User: A helix lysine, flanked by acidic residues, sits in the middle of a site on a DUF1574 family protein from Parabacteroides goldsteinii. What does an antibody Fv need there?

Target: LETCHRNMIRRWVLSLHKIIQFCEDKQIQLILVTTPTWHSYYEHLDKHQLDQLLSTAKELDNNHENVFYFNFLKDDRFNDNDFKDGDHLSEDGAEKFTKILKDSIKHKLDIEL

Starting design: VH: EVQLVESGGGLVQPGGSLRLSCAASGFDVSSYRMHWVRQAPGKGLEWVASIWWSAGYTYYADSVKGRFTISADTSKNTAYLQMNSLRAEDTAVYYCARESGYSDPSDSTLYWGQGTLVTVSS VL: DIQMTQSPSSLSASVGDRVTITCRASQSKGNDVAWYQQKPGKAPKLLIYSASYLESGVPSRFSGSRSGTDFTLTISSLQPEDFATYYCQQNLLKHITFGQGTKVEIK

This is the structural model for those sequences.
């Protein structure tokens, strides 16, 4: 079971590397995003698998000049009213997220969107 | 509250070994990139090693490759630096550091322990 | 290899002076530079993250900026507690790189 999970993550990372290489070849900035979820949702996720996924995404950011990872999974700027269910933003939540994401990208990459 | 407490420093002869420990509280070492950074007396900061336990990555500065091993024991919430074949130039205060978290706006910044002194001398 | 070339290596200044410290990165990724203050016998303390953002609890006389691969730490009006050594830092391509440090001394 643990070996099966490691193989799935390995295949996911290999697929991302192909996308990253394509973006590098075309001089495209690649932005990876983990969207916010309500605490009841992320508190029920398998912690080990979640940590592996999130840390792998951040490592891709660290190791590639054109990759930028933004993780909002547990971002406390989002509250009950921002979600229609545990893993989906409401209309107001999505507007809020879009503004936060734009500001984060502007700051990190020094570009206007 | 986030705390990092280093231990295991001391006086050792050239060629000897030491194991440093970094006991963490307020967060899980498995969820953050952990680092060792050293500072020789009167000198600047030098990165030594990194571990990202959940992703399975370790990295080493060229000056310590093959001699030092970074590891972690998640059940004890502790990171380690095993230092072998020690040389006089390894004499330094060794700091344990945690990198900023996954969703932290302060990307790739460090939060430091207080350090432990390693002296390599005859 | 990524290098952070920090200048000056030391400076002397009086209380109230404006102080500027520069790091040139041989390679940079966005605004991923941090600044640390270190006093003798103590661990480094984070001042500025992401080139220009002030860490919580850090006085507003500290500021950071970027121009290309040049990153700057400014202390607008030096205070007695600001005499320390300052380091820039970048984490890129599997390594953490520090500048050589700038010692700020009382004149």
């Amino acid at each position: 079971l643990e070996t099966c999970h490691r193989n799935m993550i390995r295949r996911w990372v290999l697929s991302l590397h192909k996308i990253i290489q394509f973006c590098e070849d075309k001089q495209i900035q690649l932005i990876l995003v983990t969207t916010p979820t309500w605490h009841s949702y992320y508190e029920h996720l398998d912690k080990h698998q979640l940590d592996q996924l999130l840390s792998t995404a951040k490592e891709l950011d660290n190791n590639h000049e054109n990759v930028f990872y933004f993780n909002f999974l547990k971002d406390d700027r989002f509250n009950d009213n921002d979600f229609k269910d545990g893993d989906h933003l409401s209309e107001d939540g999505a507007e809020k997220f879009t503004k936060i994401l734009k500001d984060s990208i502007k700051h990190k990459l020094d570009i206007e969107l | 509250e986030v705390q990092l407490v280093e231990s295991g420093g001391g006086l050792v002869q050239p060629g000897g070994s030491l194991r440093l420990s970094c006991a963490a509280s307020g967060f899980d070492v498995s969820s953050y990139r952990m680092h060792w950074v050293r500072q020789a007396p009167g000198k600047g900061l030098e990165w030594v090693a990194s571990i990202w336990w959940s992703a399975g990555y370790t990295y080493y500065a060229d000056s310590v490759k093959g001699r030092f091993t970074i590891s972690a024991d998640t059940s004890k919430n502790t990171a380690y630096l095993q230092m072998n074949s020690l040389r006089a130039e390894d004499t330094a205060v060794y700091y344990c550091a945690r990198e900023s978290g996954y969703s932290d706006p302060s990307d790739s910044t460090l939060y430091w322990g207080q350090g432990t002194l390693v002296t390599v001398s005859s | 290899d990524i290098q952070m070339t920090q200048s000056p290596s030391s400076l002397s200044a009086s209380v109230g002076d404006r102080v500027t410290i520069t790091c040139r990165a041989s390679q940079s990724k966005g605004n991923d530079v941090a600044w640390y203050q270190q006093k003798p016998g103590k661990a480094p303390k984070l001042l500025i993250y992401s080139a220009s953002y002030l860490e919580s609890g850090v006085p507003s006389r500290f500021s950071g900026s970027r121009s290309g691969t040049d990153f700057t730490l400014t202390i607008s009006s030096l205070q007695p507690e600001d005499f320390a050594t300052y380091y820039c830092q970048q984490n890129l391509l599997k390594h953490i790189t520090f500048g050589q440090g700038t010692k700020v001394e009382i004149k």

Reply: That lysine is target K58, which initially meets heavy W52 and heavy D107. Numbering is sequential along each chain. Antibody residues are marked heavy or light, and all others are the target's. Structures and outcomes alike come from computation, not from an assay. Each step is compared with the reference, the best design so far.

User: What does heavy W52Y + light Y53I + light K94N do?

Reply: Predicted binding is about unchanged. Heavy W52 lies against target S55 and K58, whereas tyrosine only grazes E59. Light I53 gives up target H107, and light N94 retains a hydrogen bond to N63. The starting design remains the reference.

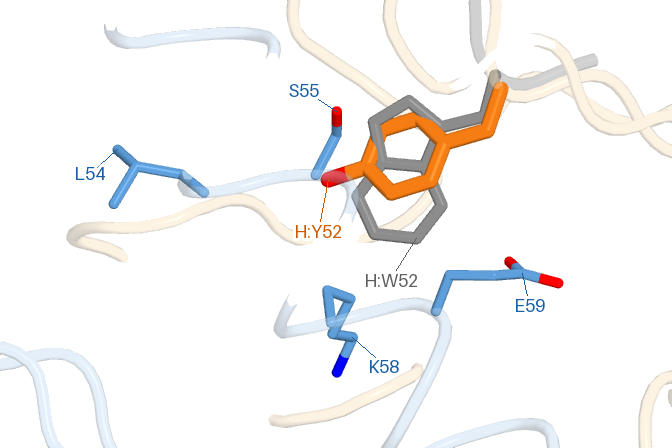
Heavy W52Y near target S55, K58 and E59, with the old side chain gray, the new one orange and target residues blue. Here and below, any dashes link polar atoms that lie close in one sampled model; the text follows the consensus of the predictions, so the two can differ.

User: And light K29R?

Reply: The predicted effect is neutral. Arginine, also long and positive, keeps the salt bridge to target D61 and the hydrogen bonds to the backbone of D61, H64 and V67. Neutral replacements are not carried forward.

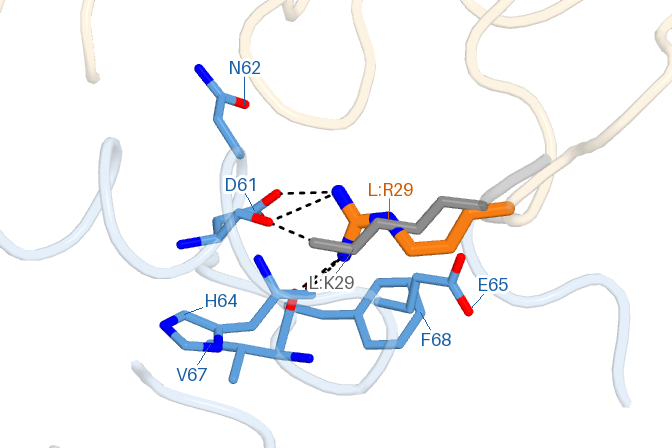
Light K29R among target D61, H64, E65, V67 and F68.

User: What about light Q27G?

Reply: It makes little predicted difference. The glutamine only brushes target E65, so there is probably little to lose.

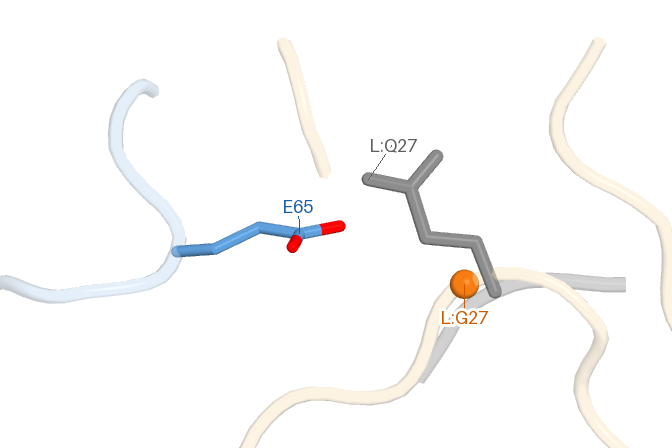
Light Q27G beside target E65.

User: How does heavy W52T fare?

Reply: It is predicted to diminish binding and is dropped. The variant cannot be placed reliably. Since tyrosine is tolerated here, this design may depend on an aromatic ring near target S55 and K58.

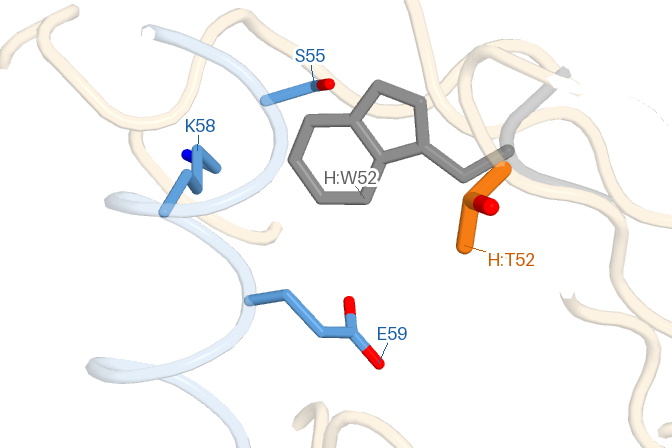
Heavy W52T laid onto the earlier pose, near target S55, K58 and E59.

User: What follows from heavy S54R + heavy S100M + heavy G101S?

Reply: The predicted effect is negative, so the reference stands. Heavy S54 rests on target D51, while the other two make no lasting contact. All three grow, but without a dependable pose the cause stays open.

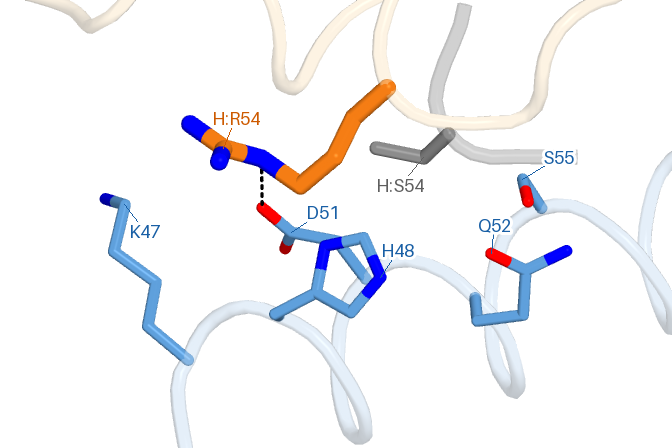
Heavy S54R near target K47, H48, D51 and S55.

User: And heavy D28S + heavy Y59F + light N31F?

Reply: This step is predicted to diminish binding sharply and is discarded. It removes the charge pairing with target K47, the hydroxyl bonding to E59 and N63, and the amide bonding to the H107 backbone. Any of these losses could matter, as the new pose is uncertain.

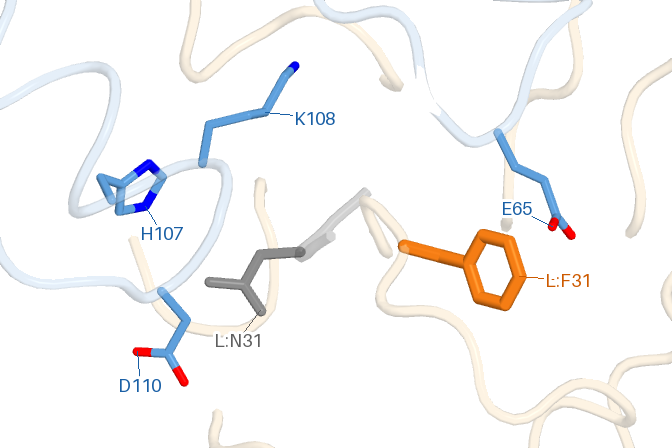
Light N31F laid onto the earlier pose, near target H107, K108 and D110.

User: What does light Y53L do?

Reply: Predicted binding holds level, and the reference stays. Leucine leans on target H107 as tyrosine does, suggesting that the ring is dispensable.

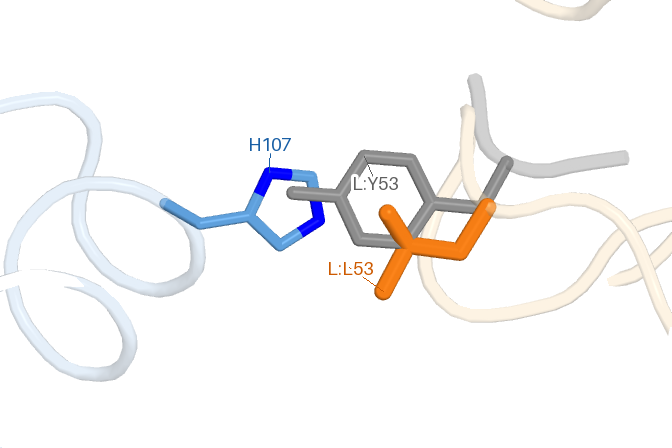
Light Y53L beside target H107.

User: How about heavy D104V + light L93K + light K94N?

Reply: The predicted effect is positive, and this becomes the reference. Heavy D104 has no stable partner, but valine settles against target F70, N71 and F72, its backbone bonding to R77. A nonpolar side chain plausibly suits that aromatic patch. Light K93 loses the leucine's backbone bond to target N62, while light N94 bonds to both N62 and N63. No single replacement can take the credit.

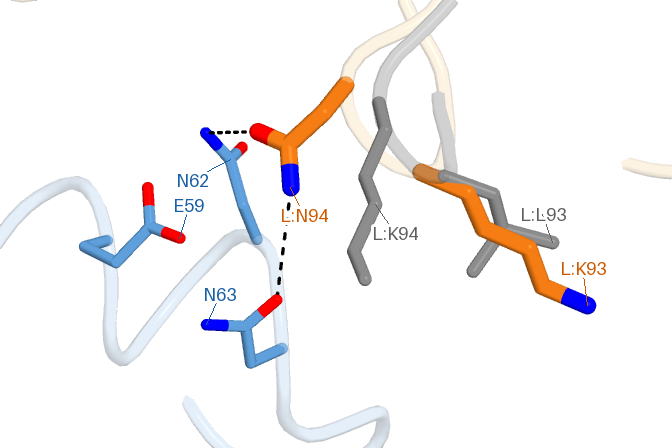
Light K94N + light L93K near target E59, N62 and N63, with the old binder laid onto the new pose.

User: What happens with heavy D28H + heavy D107R + light N94Y?

Reply: The predicted effect is strongly negative, and none is kept. The acids pairing with target K47, K58 and K108 disappear, as does the amide bonding to N62 and N63. Arginine may be repelled by the lysines, though no reliable pose confirms it.

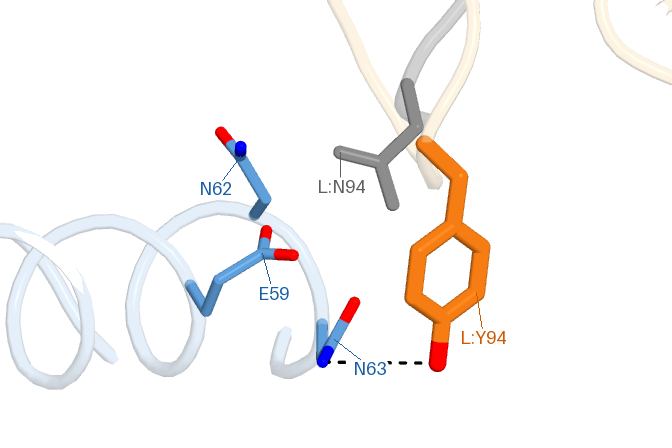
Light N94Y near target E59, N62 and N63.

User: And heavy D107N alone?

Reply: The prediction hardly moves, leaving the reference in place. Salt bridges to target K58 and K108 fade to glancing contacts, so this charge seems optional. A new bridge from light D32 to target K108 may compensate.

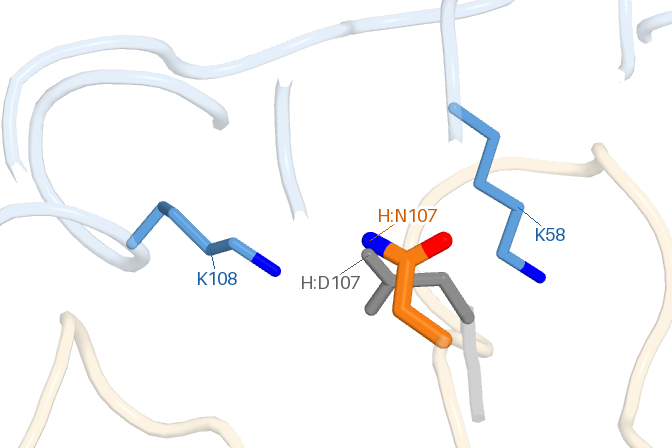
Heavy D107N with target K58 and K108.

User: What comes of heavy W52Y + heavy A55S + light D32Y?

Reply: Together they are predicted to boost binding, and all enter the reference. Heavy Y52 still covers target S55 and K58. Heavy S55 adds a hydrogen bond to target E59 that alanine's side chain cannot make. Light Y32 lies against target F68, K108 and L109, where aspartate only skims K108. Nearby, light K93 takes over the target D61 salt bridge from light K29. The added packing and bonding may both contribute.

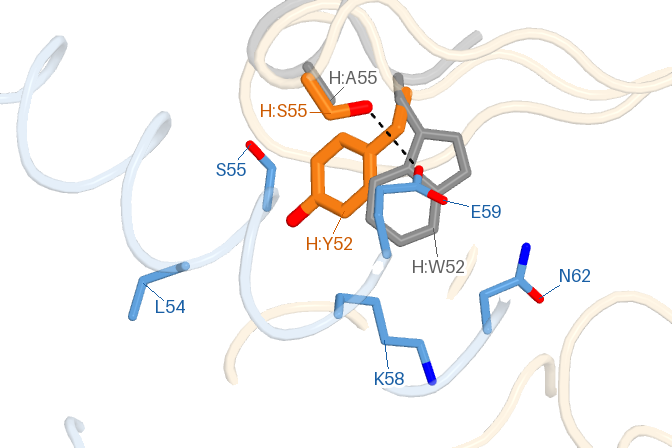
Heavy W52Y + heavy A55S near target S55, K58 and E59.

User: What about light G30D + light L92A + light N94D?

Reply: Predicted binding falls steeply, so the step is rejected. The original residues sit lightly by target K108 to D110 and F68, and against N62, respectively. New acids near target D110 and E59 might be repelled, but the variant's placement is unresolved.

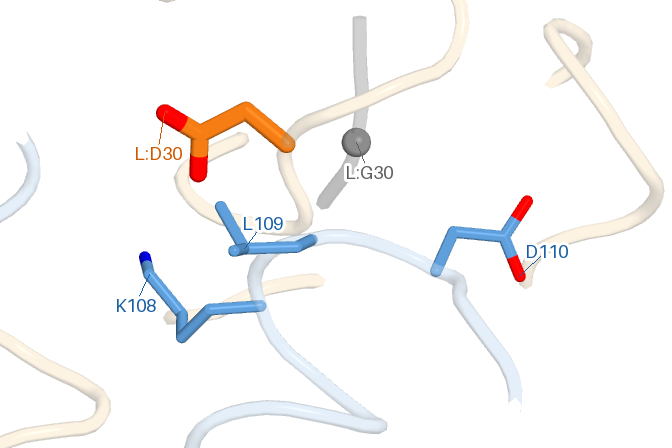
Light G30D laid onto the earlier pose, near target K108, L109 and D110.

User: How does heavy G101L fare?

Reply: This replacement is predicted to boost binding and joins the reference. Glycine makes no steady contact, whereas leucine nestles against target D51, L54, S55 and K58, with a backbone hydrogen bond to N71. It probably fills vacant space along the helix, meeting L54 and the hydrocarbon stem of K58. Heavy D28 also moves from target K47 to H48.

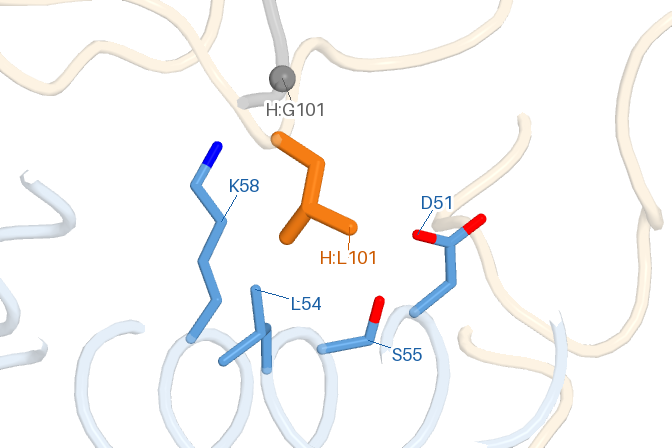
Heavy G101L with target D51, L54, S55 and K58.

User: And heavy S31H + heavy Y102F + light Y32R?

Reply: A large negative effect is predicted, and the reference holds. Heavy F102 keeps touching target L54 and K74 but lacks the hydroxyl that bonds to D51, and heavy Y32 loses D51 too. Light R32 trades packing against target K108 for a salt bridge to D61, and heavy H31 gains a bond to H48. The losses apparently outweigh these gains, though their shares are unknown.

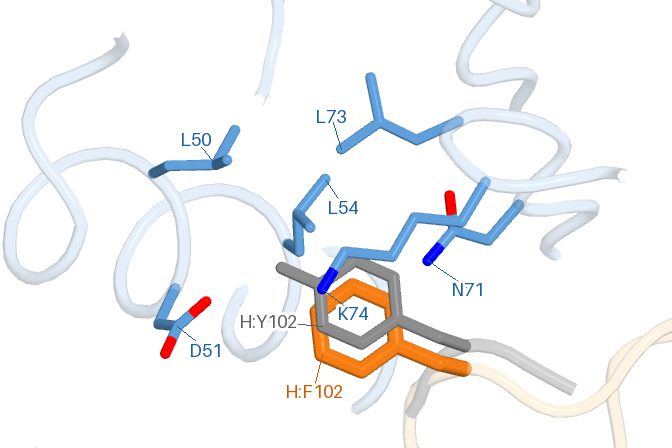
Heavy Y102F near target D51, L54, N71 and K74.

User: What does heavy E99L do?

Reply: It is predicted to diminish binding greatly and is not retained. Glutamate forms a salt bridge with target K58, while leucine scarcely reaches it and the binder shifts. As a lone replacement, it suggests that this charge pair anchors the pose.

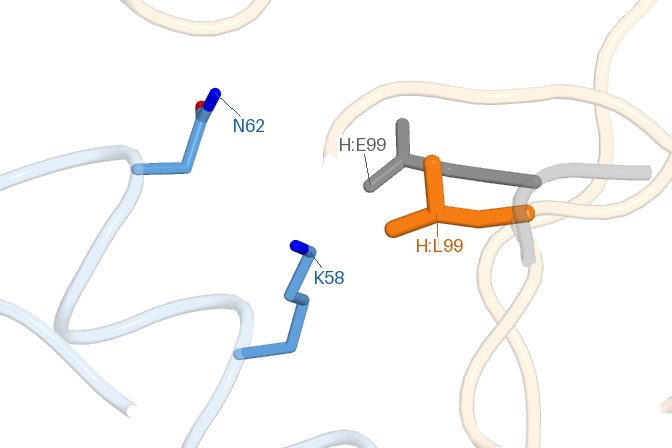
Heavy E99L near target K58 and N62.

User: How about heavy S30M + light S52Y + light Y53K?

Reply: The predicted effect is negative, so these are set aside. Both light positions lose touch with target H107, and heavy position 30 stays marginal, grazing D51 instead of H48 and Q52. Losing the H107 contact is tolerated in the step with light Y53I, so the accompanying shift in pose may matter more.

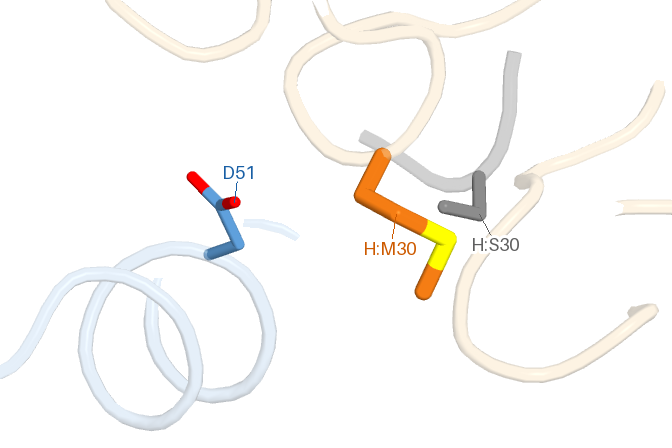
Heavy S30M near target D51, with the old binder laid onto the new pose.

User: And heavy Y52G?

Reply: No clear change is predicted, and tyrosine stays. Glycine surrenders the hydrogen bond and packing at target S55 and only grazes E59. Given the earlier cost of heavy W52T, contacts acquired since may have made the ring less necessary.

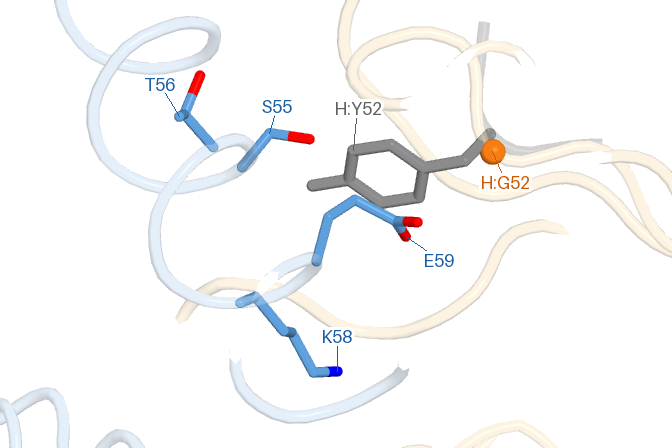
Heavy Y52G near target S55, T56, K58 and E59.

User: Which design comes out best, and what does this target want?

Reply: The best carries heavy W52Y + A55S + G101L + D104V and light D32Y + L93K + K94N. It is predicted to bind far better than the start, with a confidently modelled interface.

Final design: VH: EVQLVESGGGLVQPGGSLRLSCAASGFDVSSYRMHWVRQAPGKGLEWVASIYWSSGYTYYADSVKGRFTISADTSKNTAYLQMNSLRAEDTAVYYCARESLYSVPSDSTLYWGQGTLVTVSS VL: DIQMTQSPSSLSASVGDRVTITCRASQSKGNYVAWYQQKPGKAPKLLIYSASYLESGVPSRFSGSRSGTDFTLTISSLQPEDFATYYCQQNLKNHITFGQGTKVEIK

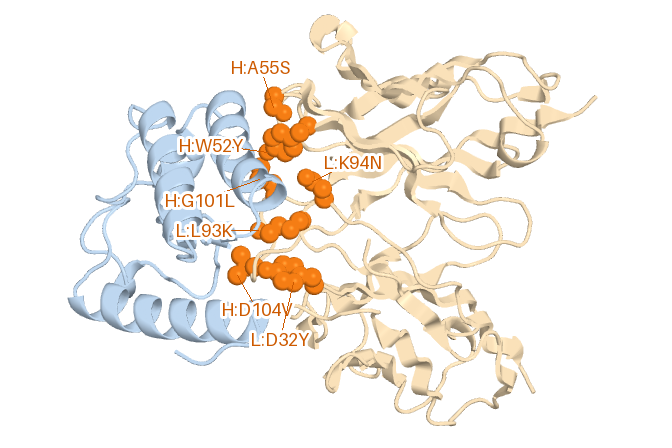
The whole final complex, with the target pale blue, the binder pale orange and side chains that differ from the start as orange spheres.

The predictions favor a heavy CDR3 loop built around target K58, with an acid at heavy 99 to pair with its charge and a nonpolar side chain such as leucine at heavy 101 to cover the adjoining helix. Single replacements support both.

Grouped replacements point less firmly to tyrosine at heavy 102 for target D51, valine at heavy 104 near target F70 to D75, and serine at heavy 55. On the light chain they favor tyrosine at 32 against target K108, lysine at 93 for target D61, and asparagines at 31 and 94 for hydrogen bonds around target H107 and N62 to N63.

Light 27 tolerates glycine, light 53 aliphatic residues, and heavy 52 loss of its ring in the later design. The predictions argue against removing the heavy 99 acid and, more tentatively, against stripping hydrogen bonds from target D51 or placing like charges beside the target's lysines and acids.